# Interface edits to a minibinder against a Lactobacillaceae peptidase-domain protein

The target is a Lactobacillaceae protein containing a peptidase S24/S26A/S26B/S26C domain, and the sequence used may cover only one domain. The site comprises several strands and neighbouring loops, which face a helix and strands of a 79-residue minibinder.

Target sequence: MHNSDIVISINDEKYTNIELEYSALLTASDNPYLKNDDIICIAKLKKNKLDYIKEKDIVAFTSRDEGFLFHLYRVENLNKLEFQFHPLSDFLSKESFILKKADLEDSALIGKVLYTINRLNNALFINLSYDESPN

Starting binder: LSEKQRRLVASIKRQVERLTREAVERLGLSLDDVKKASPSKIDGDRVTEILLPMKNGQIWWYDADTKTGEKLATTENKV

The two are predicted to dock like this:
């Protein structure tokens, strides 16, 4: 399918009042979820961040020194009190880090990726962020 | 960030701003309708492509080298 008239709609009541931000992925590491030229849709989270973040989510943190760009991480539920965040981008050489769940609200987390748009031979692929893994 | 990394980010930001003005003029869009433009591709430290999400839900792309762009998708804000 080669056209630009593709319409994307999200009907998830959890995000009814959440602002969406669309951005390009500047560089992607070797990972199965994100590729160069992907468009990402970020649900901007300003409060109650812990209610939205779970294992395997992809989240965005901004640089506290320069807030123009953000960096994407995959969430690992390390234990009951902590998340570990694993970088998904090679730009600016980011490292994994651990954050207490209690500190998430005041962190530099700006949001959660809801889906991505990938252009491969003008095909659209949408990757949604969820769910619990089956056994 | 290191000092070198901060200068790169500032340069990228200025380039995206300049390219946004160029793109809206060439594509017949309005600067007032652009939400947050972002760099889509960099060659060394030069921004070569940008993404232009619009207030009406359209998402545009612009190539600074070819001076062309296209609408990639339209989103509906029903969330």
């Amino acid at each position: 399918m080669h056209n630009s008239d593709i319409v994307i709609s999200i009907n998830d009541e959890k995000y009814t009042n959440i602002e969406l931000e669309y951005s390009a992925l500047l560089t992607a590491s070797d990972n199965p979820y994100l590729k160069n030229d992907d468009i990402i849709c970020i649900a901007k989270l300003k409060k109650n961040k812990l209610d939205y973040i779970k294992e395997k989510d992809i989240v965005a943190f901004t640089s506290r020194d320069e807030g123009f760009l953000f960096h994407l991480y995959r969430v690992e539920n390390l234990n009951k009190l902590e998340f570990q965040f694993h970088p998904l981008s090679d730009f600016l050489s980011k490292e994994s880090f651990i954050l207490k769940k209690a500190d998430l609200e005041d962190s530099a987390l700006i949001g959660k990726v809801l889906y991505t748009i990938n252009r491969l031979n003008n095909a659209l692929f949408i990757n949604l962020s969820y769910d619990e893994s089956p056994n | 960030l290191s000092e070198k990394q901060r200068r790169l980010v500032a340069s990228i930001k200025r380039q995206v701003e300049r390219l946004t003005r160029e793109a809206v003029e060439r594509l017949g869009l309005s600067l007032d309708d652009v939400k947050k433009a972002s760099p889509s591709k960099i060659d060394g430290d030069r921004v070569t492509e940008i993404l232009l999400p619009m207030k009406n839900g359209q998402i545009w792309w612009y190539d600074a080298d070819t001076k062309t762009g296209e609408k990639l998708a339209t989103t509906e804000n029903k969330v």

All structures and interface outcomes here are computed predictions, not measurements. Each step modifies the baseline, the best design so far. Residues belong to the binder unless labelled as the target's.

## The binder's strands

Step 1 is Pro39Tyr/Glu76Asp. Pro39, in strand 1, rests against target Leu26 and Phe68; Glu76, in strand 4, touches target Val7 and pairs with the target Ile8 backbone. The predicted verdict for binding is a large impairment. Tyr39 adds target Leu69, Asp76 loses target Val7, and Ser38 loses its hydrogen bond to target Ala24. The ring may displace strand 1, but neither edit is isolated.

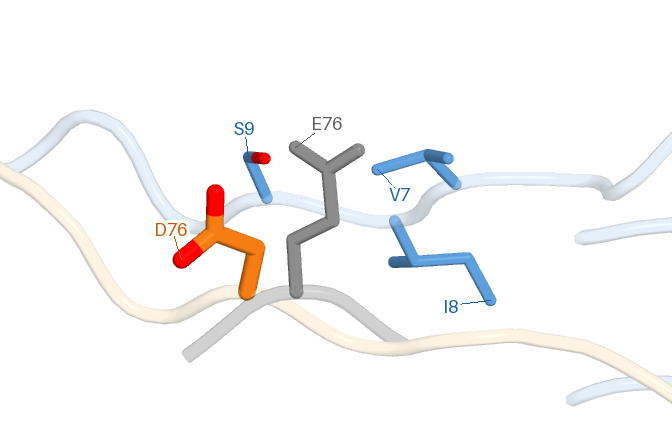
Glu76Asp beside target Val7, Ile8 and Ser9, with the old side chain gray, the new one orange and target residues blue. Only one of the repeated predictions is pictured each time, with dashes for its possible hydrogen bonds; only those that persist from model to model count as bonds in the text.

Step 2 is Leu51Tyr/Asn77Lys. Leu51, in strand 2, contacts target Ser23, Ala24 and Ile39; Asn77, in strand 4, grazes target Leu20. Predicted binding deteriorates versus the baseline. Tyr51 trades target Ser23 for a hydrogen bond to the target Asp37 backbone, and Lys77 bonds to the backbone of target Tyr15, Thr16 and Ile18. These bonds may not offset poorer packing.

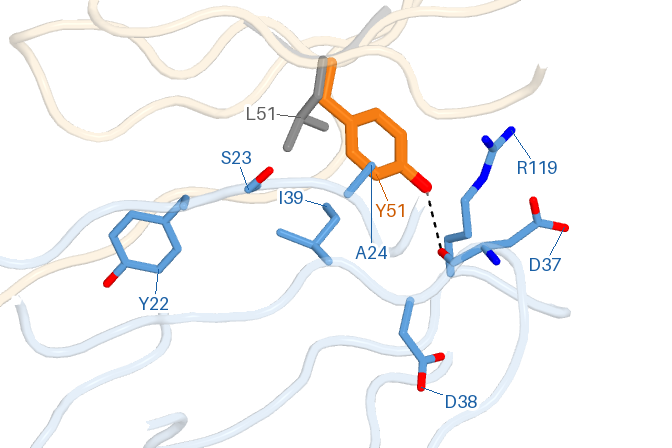
Leu51Tyr among target Ser23, Ala24, Asp37 and Ile39.

Step 3, Lys71Glu, reverses a strand 4 charge next to target Ser4. So edited, the binder is expected to bind about as strongly. Glu71 also reaches target His2 and Asn3, near a chain end that may be too mobile to matter.

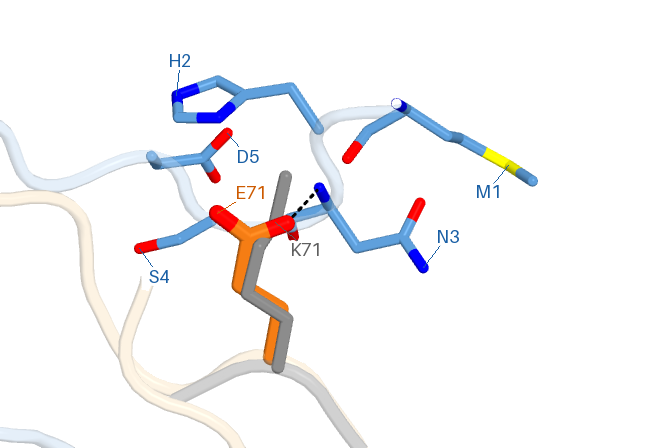
Lys71Glu near target His2, Asn3 and Ser4.

Step 4 is Leu1Ala/Ala73Val. Terminal Leu1 brushes target Ser63, Leu92 and Lys94; Ala73, in strand 4, scarcely reaches target Ser4, Ile6 and Ile8. The predicted verdict is improvement, and both edits enter the baseline. Ala1 makes no lasting contact, while Val73 settles against target Ile6, Ile8 and Leu124. Fuller hydrophobic packing is a plausible cause, though the edits are not separated.

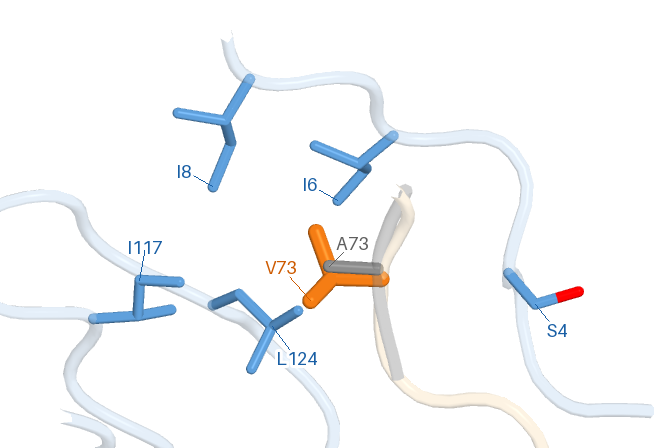
Ala73Val beside target Ile6, Ile8 and Leu124.

## Around target Tyr22

Step 5 is Pro53Thr/Glu76Lys. Pro53, in strand 2, lies against target Tyr22, and Glu76 meets target Val7 and Ile8. Predicted binding holds steady, and the baseline stays. Thr53 only skims the tyrosine, while Lys76 retains both contacts, probably because backbone pairing depends little on side-chain charge.

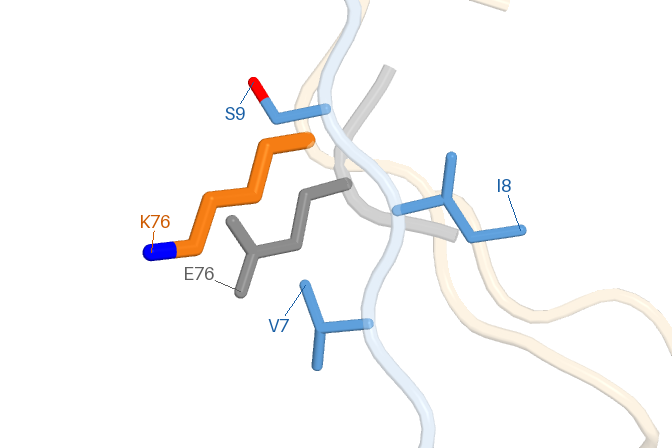
Glu76Lys beside target Val7, Ile8 and Ser9.

Step 6 is Gln5Glu/Asn77Asp. Gln5, in the helix, hydrogen-bonds to the target Leu92 backbone, and Asn77 now bonds to target Tyr22. This variant is predicted to bind less strongly. Both bonds disappear, although Glu5 still touches target Leu92. Replacing amides with carboxylates removes hydrogen-bond donors, which may explain the decline.

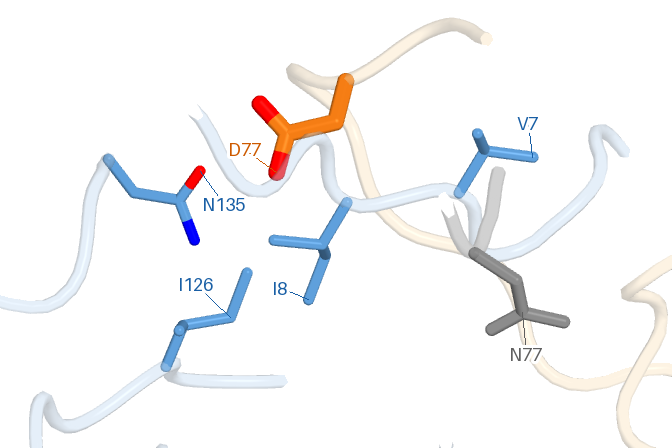
Asn77Asp near target Ile8 and Ile126, with the old binder superimposed on the new pose.

Step 7 is Pro53Thr/Trp61Gln. Pro53 contacts target Tyr22, and Trp61, in strand 3, leans on target Arg119. With these edits, the computed verdict is impairment. Thr53 bonds to the target Tyr22 backbone, while Gln61 hardly reaches the arginine. Because step 5 tolerates Thr53, losing the broad indole surface is the likelier cause.

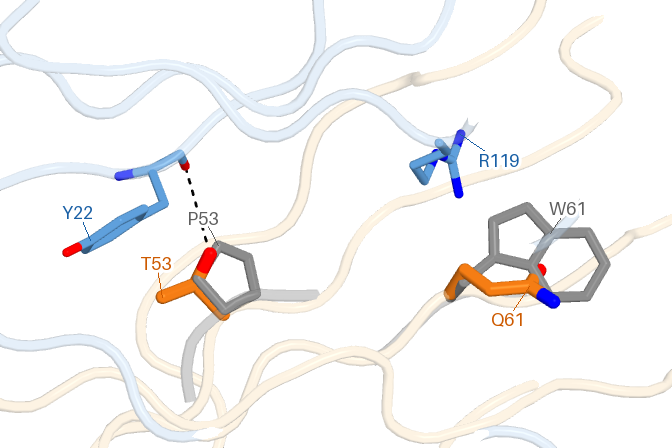
Pro53Thr/Trp61Gln with target Tyr22 and Arg119.

Step 8 is Leu8Glu/Pro53Arg. Leu8, in the helix, grazes target Leu92, and Pro53 rests on target Tyr22. Modelled binding deteriorates sharply. Glu8 remains peripheral and Arg53 forms a salt bridge with target Glu21, but Ser38 and Asn77 lose hydrogen bonds to the target. Accommodating the long arginine may shift the surrounding interface.

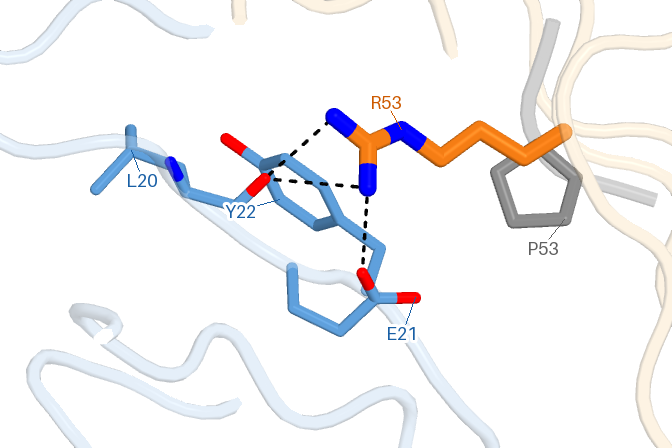
Pro53Arg beside target Leu20, Glu21 and Tyr22.

## The target Ala24 and Ile39 patch and its flanks

Step 9 is Leu51Tyr alone, replacing the leucine against target Ser23, Ala24 and Ile39. The binder is expected to bind far less strongly. Tyr51 again bonds to the target Asp37 backbone, while target Ser23 loses both its contact with position 51 and its hydrogen bond with Ser38. The ring seems ill-shaped for this patch.

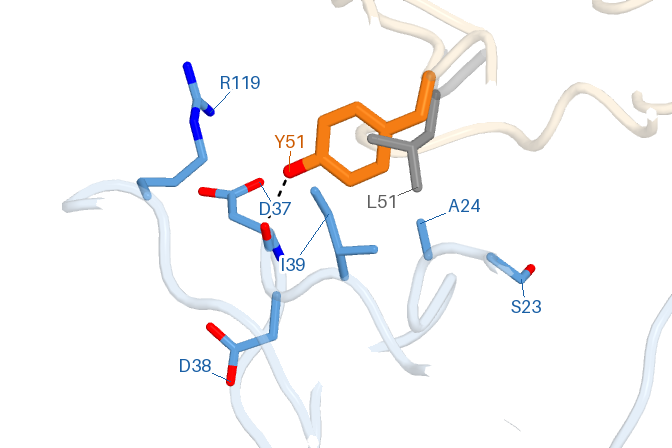
Leu51Tyr with target Ser23, Ala24, Asp37 and Ile39.

Step 10 is Ile12Leu/Leu51Phe. Ile12, in the helix, contacts target Phe91, and Leu51 occupies the same patch as before. The predicted verdict is impairment. Leu12 switches to target Phe68, and Phe51 keeps leucine's partners, but Ser38 loses its bond to target Ala24. Aromatic bulk may again interfere, although Ile12Leu could contribute.

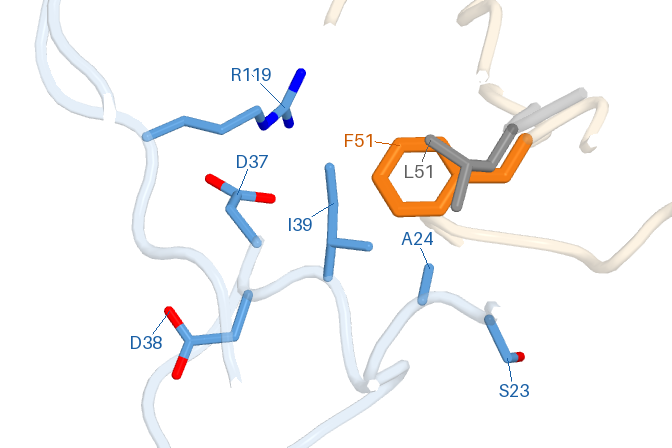
Leu51Phe among target Ser23, Ala24 and Ile39.

Step 11 is Lys36Tyr/Val73His. Loop residue Lys36 forms a salt bridge with target Glu21 and bonds to the backbone of target Gly67 and Phe68; Val73 contacts target Ile6, Ile8 and Leu124. Predicted binding falls far below the baseline. The binder cannot be placed reliably, so its new contacts are unknown. Either the lost charge or a polar ring among hydrophobic residues could be responsible.

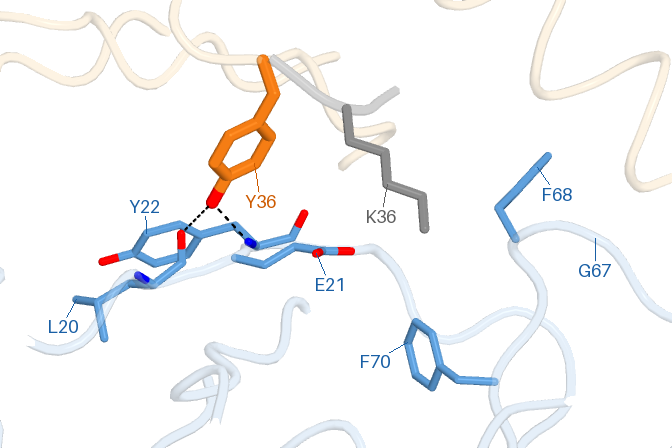
Lys36Tyr near target Glu21, Gly67 and Phe68.

Step 12, Leu51Ala, shortens the side chain facing target Ser23, Ala24 and Ile39. The edited binder is predicted to bind much more weakly. Ala51 scarcely reaches the patch, and Glu76 and Asn77 lose hydrogen bonds to target Ile8 and Tyr22, respectively. Together with the aromatic variants, this suggests a need for a medium-sized aliphatic side chain.

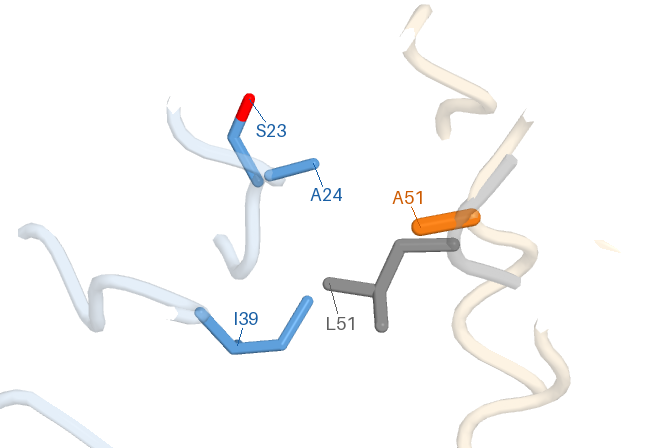
Leu51Ala beside target Ser23, Ala24 and Ile39.

## Strand 4 and neighbouring contacts

Step 13 is Ala37Val/Asn77Ser. Loop residue Ala37 brushes target Phe68, and Asn77 bonds to target Tyr22. The computed verdict is essentially no change, and neither edit is kept. Val37 remains marginal and Ser77 has no persistent partner, so the asparagine's bond appears dispensable. The decline in step 6 may therefore owe more to added negative charge or the loss of Gln5.

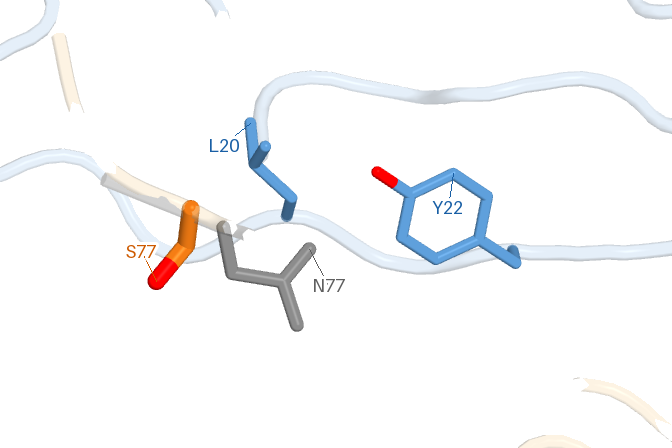
Asn77Ser near target Leu20 and Tyr22.

Step 14 is Leu51Tyr/Val73Trp. Leu51 meets target Ser23, Ala24 and Ile39, and Val73 meets target Ile6, Ile8 and Leu124. Predicted binding deteriorates greatly. No dependable arrangement of the complex emerges. Two large rings may overcrowd the interface, but Leu51Tyr is already damaging alone, leaving tryptophan's share uncertain.

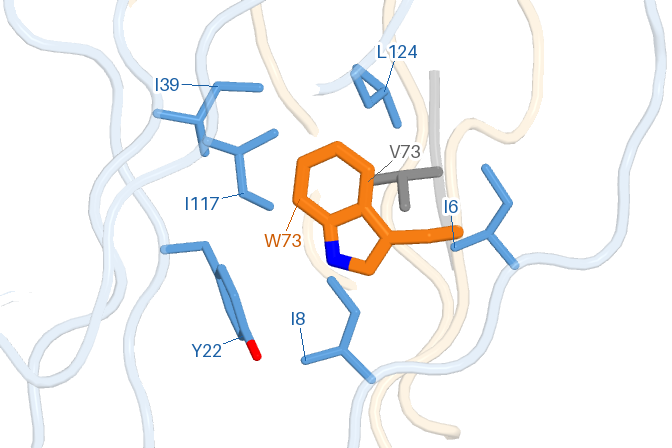
Val73Trp among target Ile6, Ile8, Ile117 and Leu124.

Step 15, Thr75Val, alters a strand 4 residue lying against target Tyr22. The binder is expected to bind more strongly, and the edit joins the baseline. Val75 keeps that contact and adds target Ile6, while Thr74 gains hydrogen bonds to target Asp5. Exchanging a hydroxyl for a methyl probably suits these nonpolar neighbours while preserving the branched shape that favors strands.

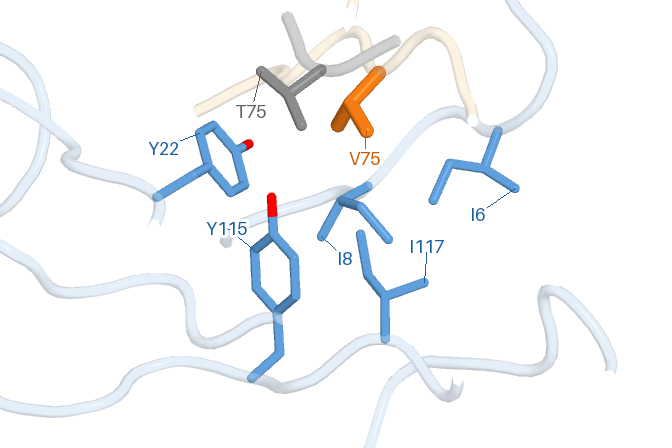
Thr75Val beside target Ile6, Ile8 and Tyr22.

Step 16 is Glu76His. Glu76 now hydrogen-bonds to target Ser4 and pairs with the backbone of target Ile6 and Ile8. The predicted verdict is no appreciable change, so the baseline stands. His76 keeps the pairing, bonds to target Asp5 and touches target Val7, while Thr74 shifts its backbone bonding to target Ser4. These exchanges apparently balance.

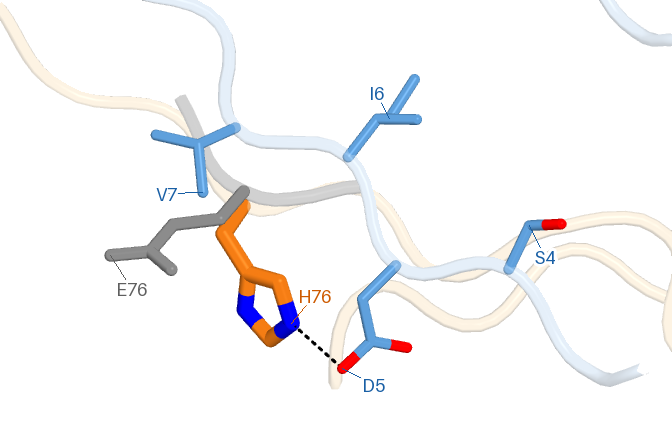
Glu76His alongside target Ser4, Asp5, Ile6 and Val7.

## The whole interface

The best design carries Leu1Ala/Ala73Val/Thr75Val. Its interface is modelled with confidence, and its predicted binding is far better than the starting binder's.

Final binder: ASEKQRRLVASIKRQVERLTREAVERLGLSLDDVKKASPSKIDGDRVTEILLPMKNGQIWWYDADTKTGEKLVTVENKV

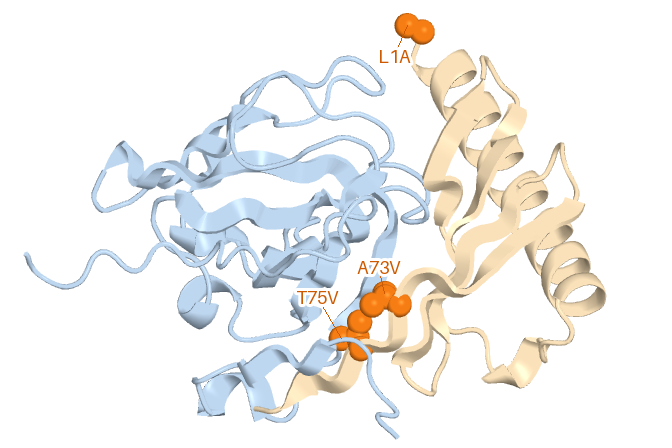
The final complex, with the target pale blue, the binder pale orange and the Leu1Ala/Ala73Val/Thr75Val side chains as orange spheres.

The predictions favor a strand that pairs with the target backbone through positions 74, 76 and 78, with compact, branched hydrophobic side chains at 73 and 75 against target Ile6. They also favor leucine at 51, with Ser38 hydrogen-bonded to target Ser23 and Ala24. The helix meets target Phe68 and Leu69 through aliphatic residues, while Arg6, Lys13 and Lys36 pair with target Asp65, Glu66 and Glu21, although these contributions are not tested individually.

Position 71 tolerates glutamate, and 76 tolerates histidine and apparently lysine. The predictions disfavor alanine or aromatic rings at 51. On the weaker evidence of paired edits, they also disfavor rings at 36, 39 and 73, arginine at 53, aspartate at 77 and the loss of Trp61. Overall, they favor close-fitting nonpolar side chains over new polar contacts that disturb their neighbours.